# Recognition of a CBS Domain-Containing Protein by a Nanobody

The target is a CBS domain-containing protein from Gammaproteobacteria, and the sequence shown may be one domain of it. Its site combines helices, strands and loops, with acidic and polar side chains lying beside nonpolar ones.

Target sequence: MRNLQLFSTASVDHLLWSTKVQVAHMDSPALDIFTDFDVARPIVVDASTTAVGTGKIMEKTHAYMRLVIDKDDKFLGVVTMQELSHHNLLMTAKKLEHNIDEVLVTDVMVKREDLQAFDYDQIATAKVSDVVRILKENSLHHMLVIDHELHHIRGIIAASDLARKLSVPIEIHQRPSFSQIFNTAG

Starting binder, a 125-residue nanobody: QVQLQESGGGLVQAGGSLRLSCAASGRTDDIYAIGWFRQAPGKEREFVAAIIWNGDSTKYVDSVKGRFTISRDNSKNTVYLEMNSLKPEDTAVYYCGALLSFLARSDRPEVYNYWGQGTQVTVSS

The predicted pose of the binder on its target:
Amino acid sequence: MRNLQLFSTASVDHLLWSTKVQVAHMDSPALDIFTDFDVARPIVVDASTTAVGTGKIMEKTHAYMRLVIDKDDKFLGVVTMQELSHHNLLMTAKKLEHNIDEVLVTDVMVKREDLQAFDYDQIATAKVSDVVRILKENSLHHMLVIDHELHHIRGIIAASDLARKLSVPIEIHQRPSFSQIFNTAG
Amino acid sequence: QVQLQESGGGLVQAGGSLRLSCAASGRTDDIYAIGWFRQAPGKEREFVAAIIWNGDSTKYVDSVKGRFTISRDNSKNTVYLEMNSLKPEDTAVYYCGALLSFLARSDRPEVYNYWGQGTQVTVSS
């Protein structure tokens, strides 16, 4: 039997921050700017969740995206603050003849069949500059990455995460873009 | 609110050319992409071409590649569809649409948020 002791935290006022922060460059492998769901769990929202409630949580946590799942953990779609905007919620509520508080995330999400994504094998052989160029050309803020062999959403590339790893100052907007990163890092 | 107005349709002989215009007004900063779709009688609305509003990327359905060119004039908030080597099967009502979400595929009419009223293109044999 181990006799564990409890200690006061009064003299310990520093958090340990991860030392795994990777500094990336434009000629670095593209996987260096990739958030791999194999090592970092995606932040999800259940399909039965209201759109208003989701928007409040995302605003308070400064989140830009949530993956929508059902009760069986099947991926249904994606929401951002754009889909959750007050205007879009009002239009959706009117269309459904519901109160705005009754609108679900599934009523406003971009459905799985309507999404686009990168392929993991393609990203695995690319450089950061290759990814930034195509994201800039398409004015993308986030892009999912799929693994066709395993049939799952493998991860995500996000403009804000890329800016941090490249140490490029950007203004945080509701929809930060890779165009801002590319023009600044130039 | 985004408003779209198509123009440039008409009657043309096979092998001829037309240029369609899609003028956008209102909250145009919200637009992610402008797409051209067409609908022939008795058929569903089908994708023709799309262009990213603030980017360089374009997309075309295979049947129009090499014949149609989509472009944008930033100073006029207008997207053009240059249609060359027209064929009778190109006959349809052409609609432009505005897509607000960058998450969505631009070739899916279901994801477009705003539509113009359409312009008729008729290609005689």

All structures and binding outcomes here are computed predictions, and none comes from an assay. Numbering runs sequentially along each chain rather than by an antibody scheme. Target residues are identified as such, and all others belong to the binder. Each variant is made from and compared with the incumbent, the best design so far.

## 1. Leu100 to Arg

With Leu100 changed to Arg, the modelled complex seems more tightly bound, and this variant becomes the incumbent. Both residues at this CDR3 position hydrogen-bond through their backbone to target Gln82, so the contacts do not explain the gain.

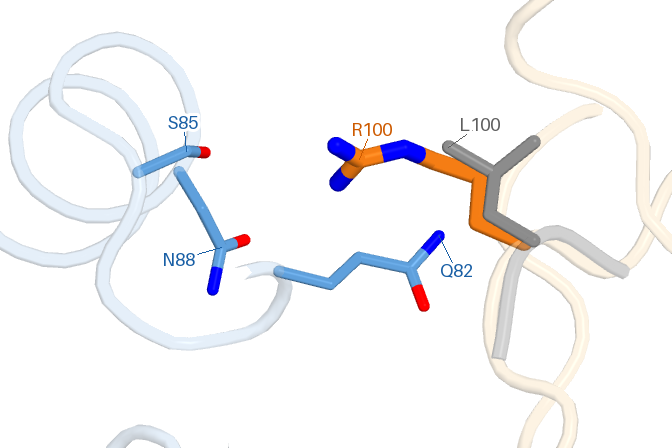
Leu100 to Arg beside target Gln82, Ser85 and Asn88, with the old side chain gray, the new one orange and target residues blue. Throughout, dashed lines are the polar contacts of just the one model drawn; the text counts only contacts that most of the models share.

## 2. Tyr32 to Leu and Ser57 to Gly

Carrying Tyr32 to Leu and Ser57 to Gly, the binder is predicted to bind far less readily. In the incumbent, which stays, Tyr32 of CDR1 hydrogen-bonds to the backbone of target Asn138, while Ser57 of CDR2 bonds to target Glu137 and Asn138. Both substitutions remove a hydroxyl near this patch, but the variant cannot be placed reliably, and neither can be blamed alone.

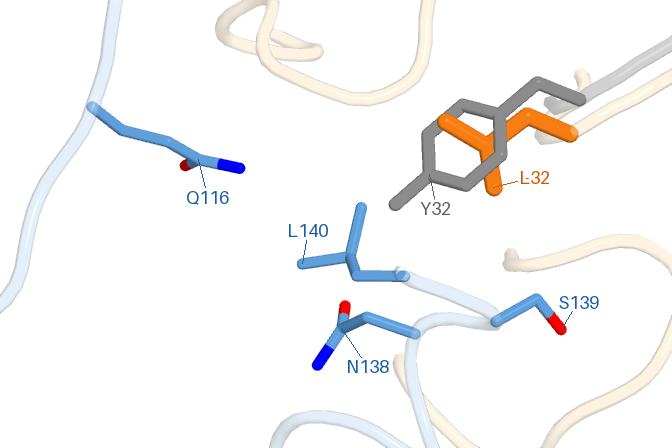
Tyr32 to Leu near target Gln116, Asn138, Ser139 and Leu140.

## 3. Ile31 to Thr and Ile52 to Gly

Introducing Ile31 to Thr and Ile52 to Gly sharply lowers predicted affinity, and both are discarded. Ile31 in CDR1 has no persistent partner, whereas Ile52 in CDR2 rests against target Asn138. Losing that packing is the likelier cause, though no dependable structure emerges to confirm it.

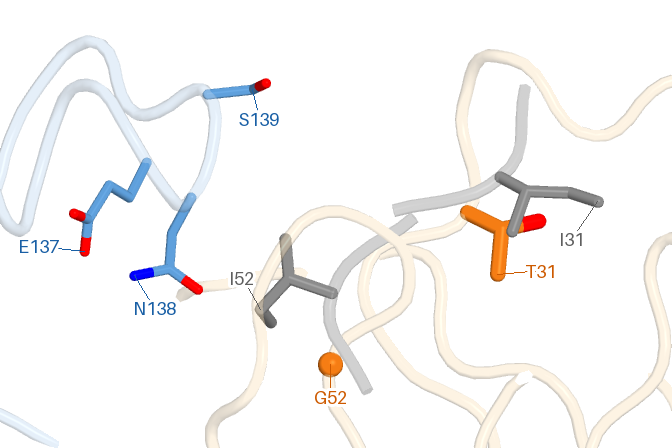
Ile52 to Gly and Ile31 to Thr, with target Glu137, Asn138 and Ser139.

## 4. Asp56 to Thr and Phe102 to Glu

For Asp56 to Thr with Phe102 to Glu, the predicted outcome is a gain of affinity, and both are carried forward. Thr56 in CDR2 preserves the main-chain pairing with target Glu137. In CDR3, Phe102 lies against target Leu140, His141 and His142. Glutamate keeps much of this packing and adds hydrogen bonds to the target's His141 side chain and the backbone of both histidines.

A carboxylate is a good acceptor for backbone amides, which plausibly explains the gain, although the two substitutions are not separated. Elsewhere, Tyr32 gains contact with target Leu140, and Asn54 loses its bond to target Ser139.

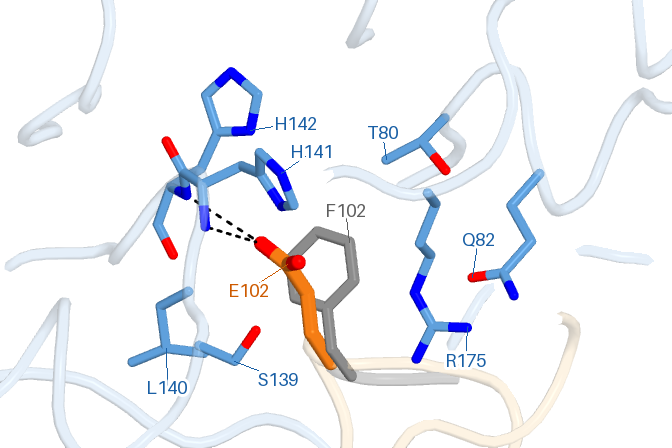
Phe102 to Glu among target Leu140, His141, His142 and Arg175.

## 5. Arg100 to Ser and Glu102 to Phe

Should Arg100 to Ser and Glu102 to Phe be adopted, the target is expected to be held more weakly, so the incumbent stands. Ser100 keeps the backbone bond to target Gln82 but loses one to target Arg175. Phe102 regains a backbone bond to target Gln116 while forfeiting glutamate's bonds to target His141 and His142. This fits a preference for the carboxylate, though Ser100 may contribute.

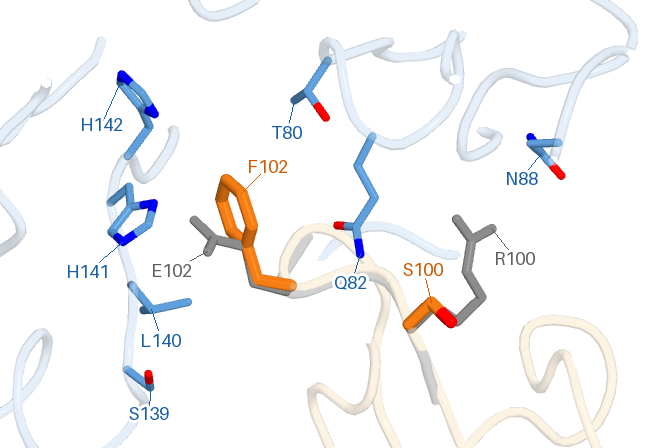
Glu102 to Phe and Arg100 to Ser, with target Gln82, Leu140, His141 and His142.

## 6. Tyr32 to His and Ser101 to Asn

As for Tyr32 to His with Ser101 to Asn, the binder ends up binding better in the prediction and becomes the incumbent. His32 only grazes the target's Asn138 to Leu140 stretch, giving up tyrosine's hydrogen bond. Asn101 in CDR3 retains serine's bond to target Glu83 and also reaches target Val110.

Leu103 now meets target His142, and Arg105 bonds to the backbone of target Glu113. A closer CDR3 fit may outweigh both the lost tyrosine contacts and a new approach of binder Glu110 to the similarly charged target Asp114.

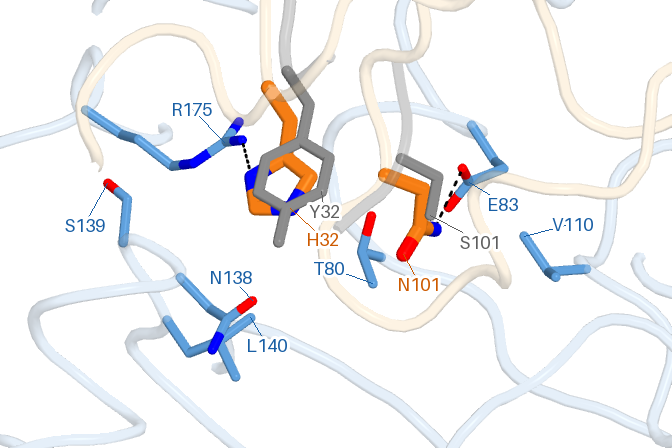
Tyr32 to His and Ser101 to Asn, with target Glu83, Val110, Asn138, Ser139 and Leu140.

## 7. Ser57 to Gly and Glu110 to Trp

With Ser57 to Gly and Glu110 to Trp, the modelled complex seems far more loosely bound, and neither is kept. In CDR3, Trp110 replaces the like-charge pairing with a hydrogen bond and packing against target Asp114, an apparent benefit. Gly57 keeps the main-chain bond to target Glu137 but loses serine's hold on target Asn138. That loss, or glycine's flexibility, may dominate, although a cost from the bulky tryptophan remains possible.

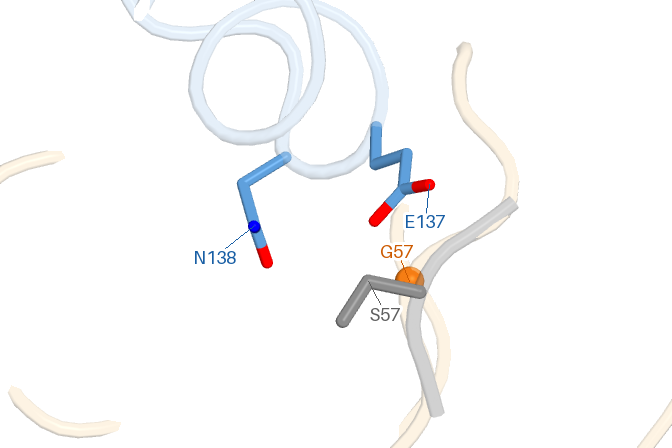
Ser57 to Gly beside target Glu137 and Asn138.

## 8. Asp29 to Ser and Asn54 to Gly

Given Asp29 to Ser and Asn54 to Gly, the binder is predicted to bind less readily, leaving the incumbent in place. Position 29 in CDR1 merely brushes target Pro176 either way. Asn54 in CDR2 hydrogen-bonds to target His173 and lies against it, whereas glycine makes only glancing contact, which probably accounts for the decline.

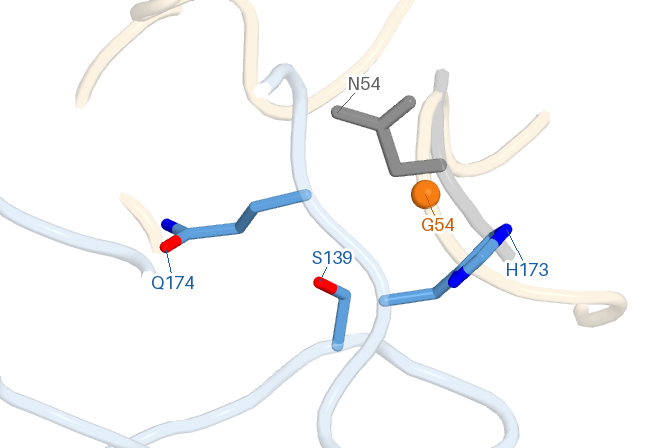
Asn54 to Gly near target Ser139, His173 and Gln174.

## 9. Asp30 to Ser and Arg100 to Leu

Introducing Asp30 to Ser and Arg100 to Leu keeps predicted affinity about the same, and the incumbent is retained. Either residue at CDR1 position 30 skims target Pro176, and leucine leans on target Gln82 as arginine does. Arginine's earlier advantage may depend on its surroundings, or Ser30 may offset its removal.

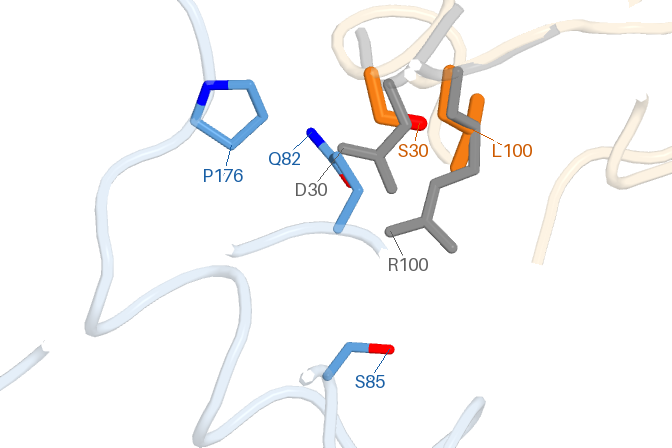
Arg100 to Leu and Asp30 to Ser, with target Gln82, Ser85 and Pro176.

## 10. Ile52 to Phe and Arg100 to Lys

For Ile52 to Phe with Arg100 to Lys, the predicted outcome is a large loss of affinity, and both are dropped. Position 52 still meets target Asn138 and position 100 still meets target Gln82, so the contacts offer no explanation. Since lysine conserves the charge, a poor fit of the aromatic ring is a reasonable but unproven suspicion.

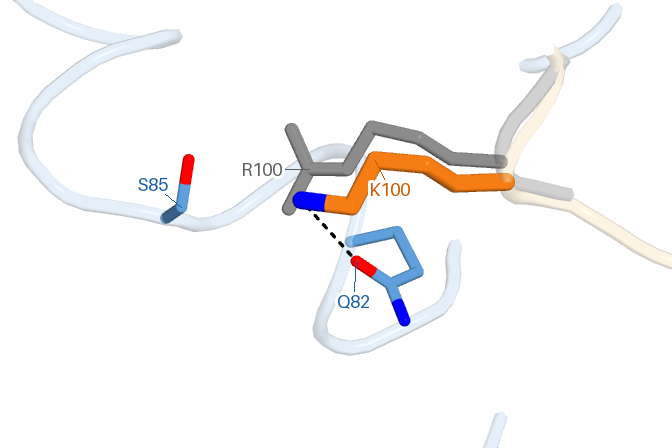
Arg100 to Lys beside target Gln82 and Ser85.

## 11. His32 to Asn and Glu102 to Pro

Should His32 to Asn and Glu102 to Pro be adopted, the target is expected to be held far more weakly. The variant has no trustworthy bound arrangement and is set aside. His32 makes little contact in the incumbent, but Glu102 bonds to target Gln116, His141 and His142 and forms a salt bridge with target Arg175. Proline lacks both the carboxylate and a backbone amide hydrogen, making it the likelier cause.

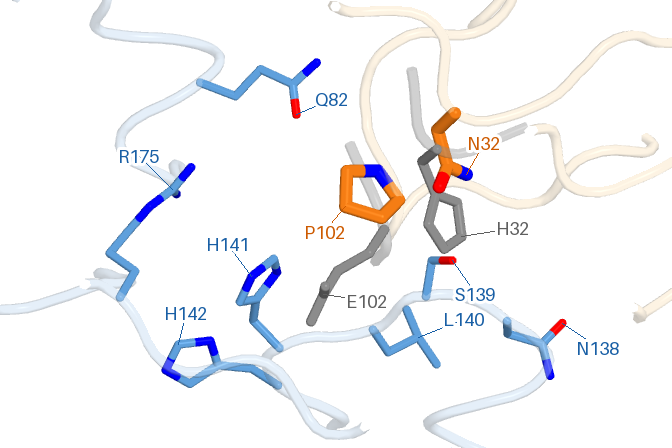
Glu102 to Pro and His32 to Asn, with target Asn138, His141, His142 and Arg175.

## 12. Asn101 to Met and Arg105 to Thr

As for Asn101 to Met with Arg105 to Thr, predicted binding ends up far worse, and the incumbent remains. Met101 touches target Val78, Glu83 and Val110 but loses asparagine's hydrogen bond. Thr105 keeps the main-chain pairing with target Asp114, yet lacks arginine's bond to target Glu113 and its packing along target Asp114, Leu115 and Gln116. The binder shifts, and Glu102 and Leu103 also lose contacts, suggesting that these CDR3 residues support one another.

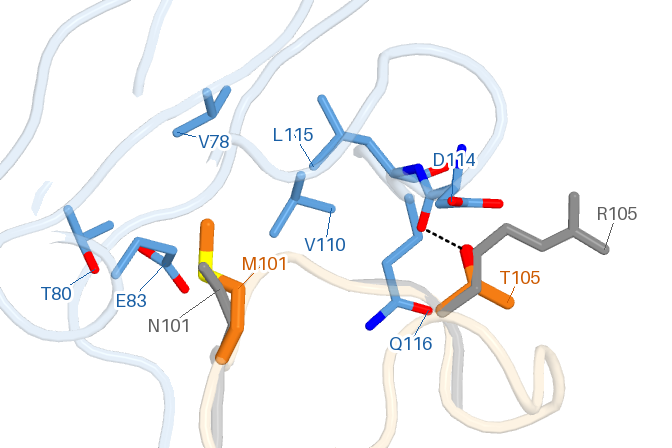
Asn101 to Met and Arg105 to Thr, with target Glu83, Val110, Asp114, Leu115 and Gln116.

## 13. Ser57 to Ala

With Ser57 changed to Ala, the modelled complex seems about as tightly bound, and serine stays. Alanine loses the hydrogen bond to target Asn138 but still nestles against it and pairs with the backbone of target Glu137. The hydroxyl therefore looks dispensable. The glycine variants may instead suffer from lacking a side-chain carbon, though each carries a second substitution.

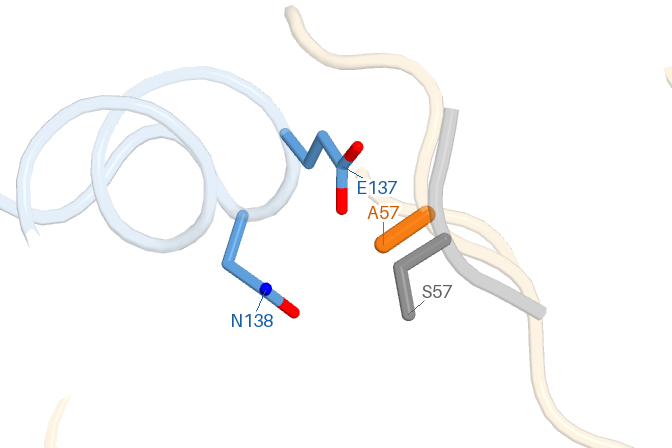
Ser57 to Ala beside target Glu137 and Asn138.

## 14. Glu102 to Ile and Leu103 to Glu

Bearing Glu102 to Ile and Leu103 to Glu, the binder is predicted to bind far less readily, and neither is retained. Its placement is uncertain, so any explanation rests on the incumbent. Isoleucine cannot reproduce the carboxylate's bonds, and Glu103 would put a charge where leucine sits against target Met65 and His142. Either mismatch could be costly.

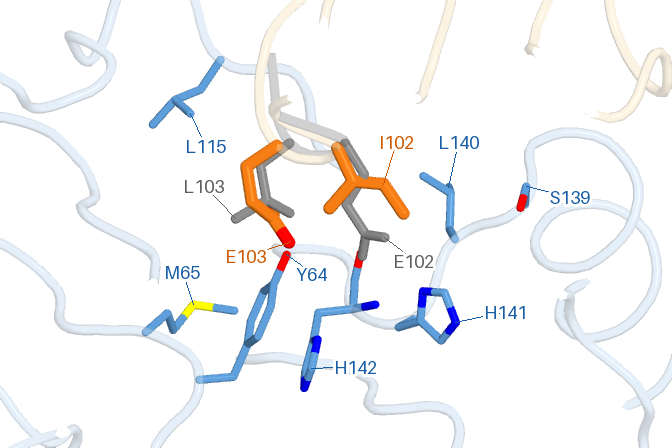
Glu102 to Ile and Leu103 to Glu, superimposed on the incumbent's pose, with target Met65, Leu140, His141 and His142.

## 15. His32 to Val and Leu103 to Tyr

Introducing His32 to Val and Leu103 to Tyr greatly lowers predicted affinity, and the incumbent holds. Val32 makes no lasting contact. Tyr103 keeps leucine's partners, adds target Tyr64, Val78, Thr80 and Leu144, and hydrogen-bonds to target His142. However, Glu102 loses its bond to target Gln116 and its packing against target Leu140. The larger ring may gain contacts by displacing its neighbour, although Val32 may share the cost.

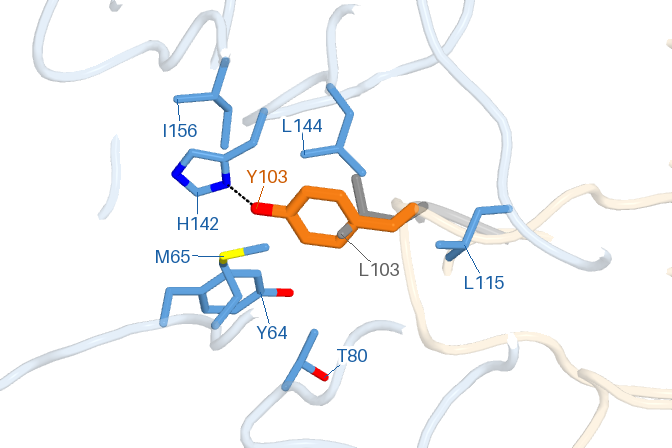
Leu103 to Tyr among target Tyr64, Met65, Thr80, His142 and Leu144.

## The resulting design

The best design is variant 6, which is predicted to bind far better than the starting nanobody and has a confidently modelled interface. It carries Tyr32 to His, Asp56 to Thr, Leu100 to Arg, Ser101 to Asn and Phe102 to Glu.

Final sequence: QVQLQESGGGLVQAGGSLRLSCAASGRTDDIHAIGWFRQAPGKEREFVAAIIWNGTSTKYVDSVKGRFTISRDNSKNTVYLEMNSLKPEDTAVYYCGALRNELARSDRPEVYNYWGQGTQVTVSS

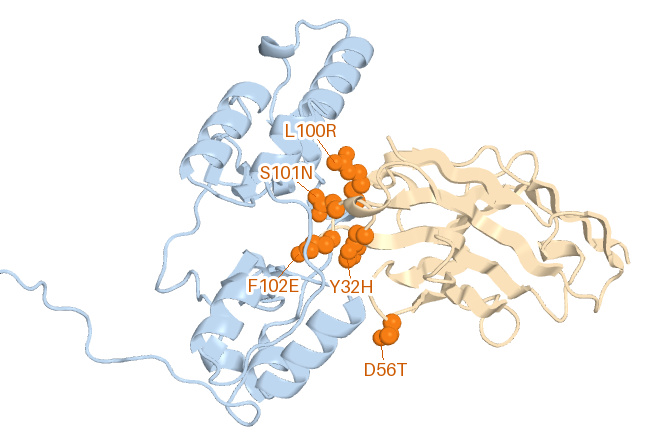
The whole final complex, with the target pale blue, the binder pale orange and side chains that differ from the start as orange spheres.

## What this target wants

The predictions favor an interface carried mainly by CDR3. It has a small polar residue such as Asn101 for target Glu83, a carboxylate at 102 for target His141, His142 and Arg175, and a medium-sized nonpolar residue at 103 beside target Met65. The long Arg105 lies along target Asp114 through Gln116, and Arg108, never varied, forms a salt bridge with target Asp114. Arginine suits position 100, though leucine can apparently serve in some settings.

In CDR2, the predictions favor isoleucine at 52 and serine or alanine at 57 against target Asn138, with Asn54 reaching target His173. They disfavor variants with glycine at these positions, aromatic rings at 52 or 103, a charge at 103, a short side chain at 105, or a replacement for Glu102. Most of these preferences are inferred from paired substitutions, and together they suggest that added contacts are worth little when they come at the expense of existing ones.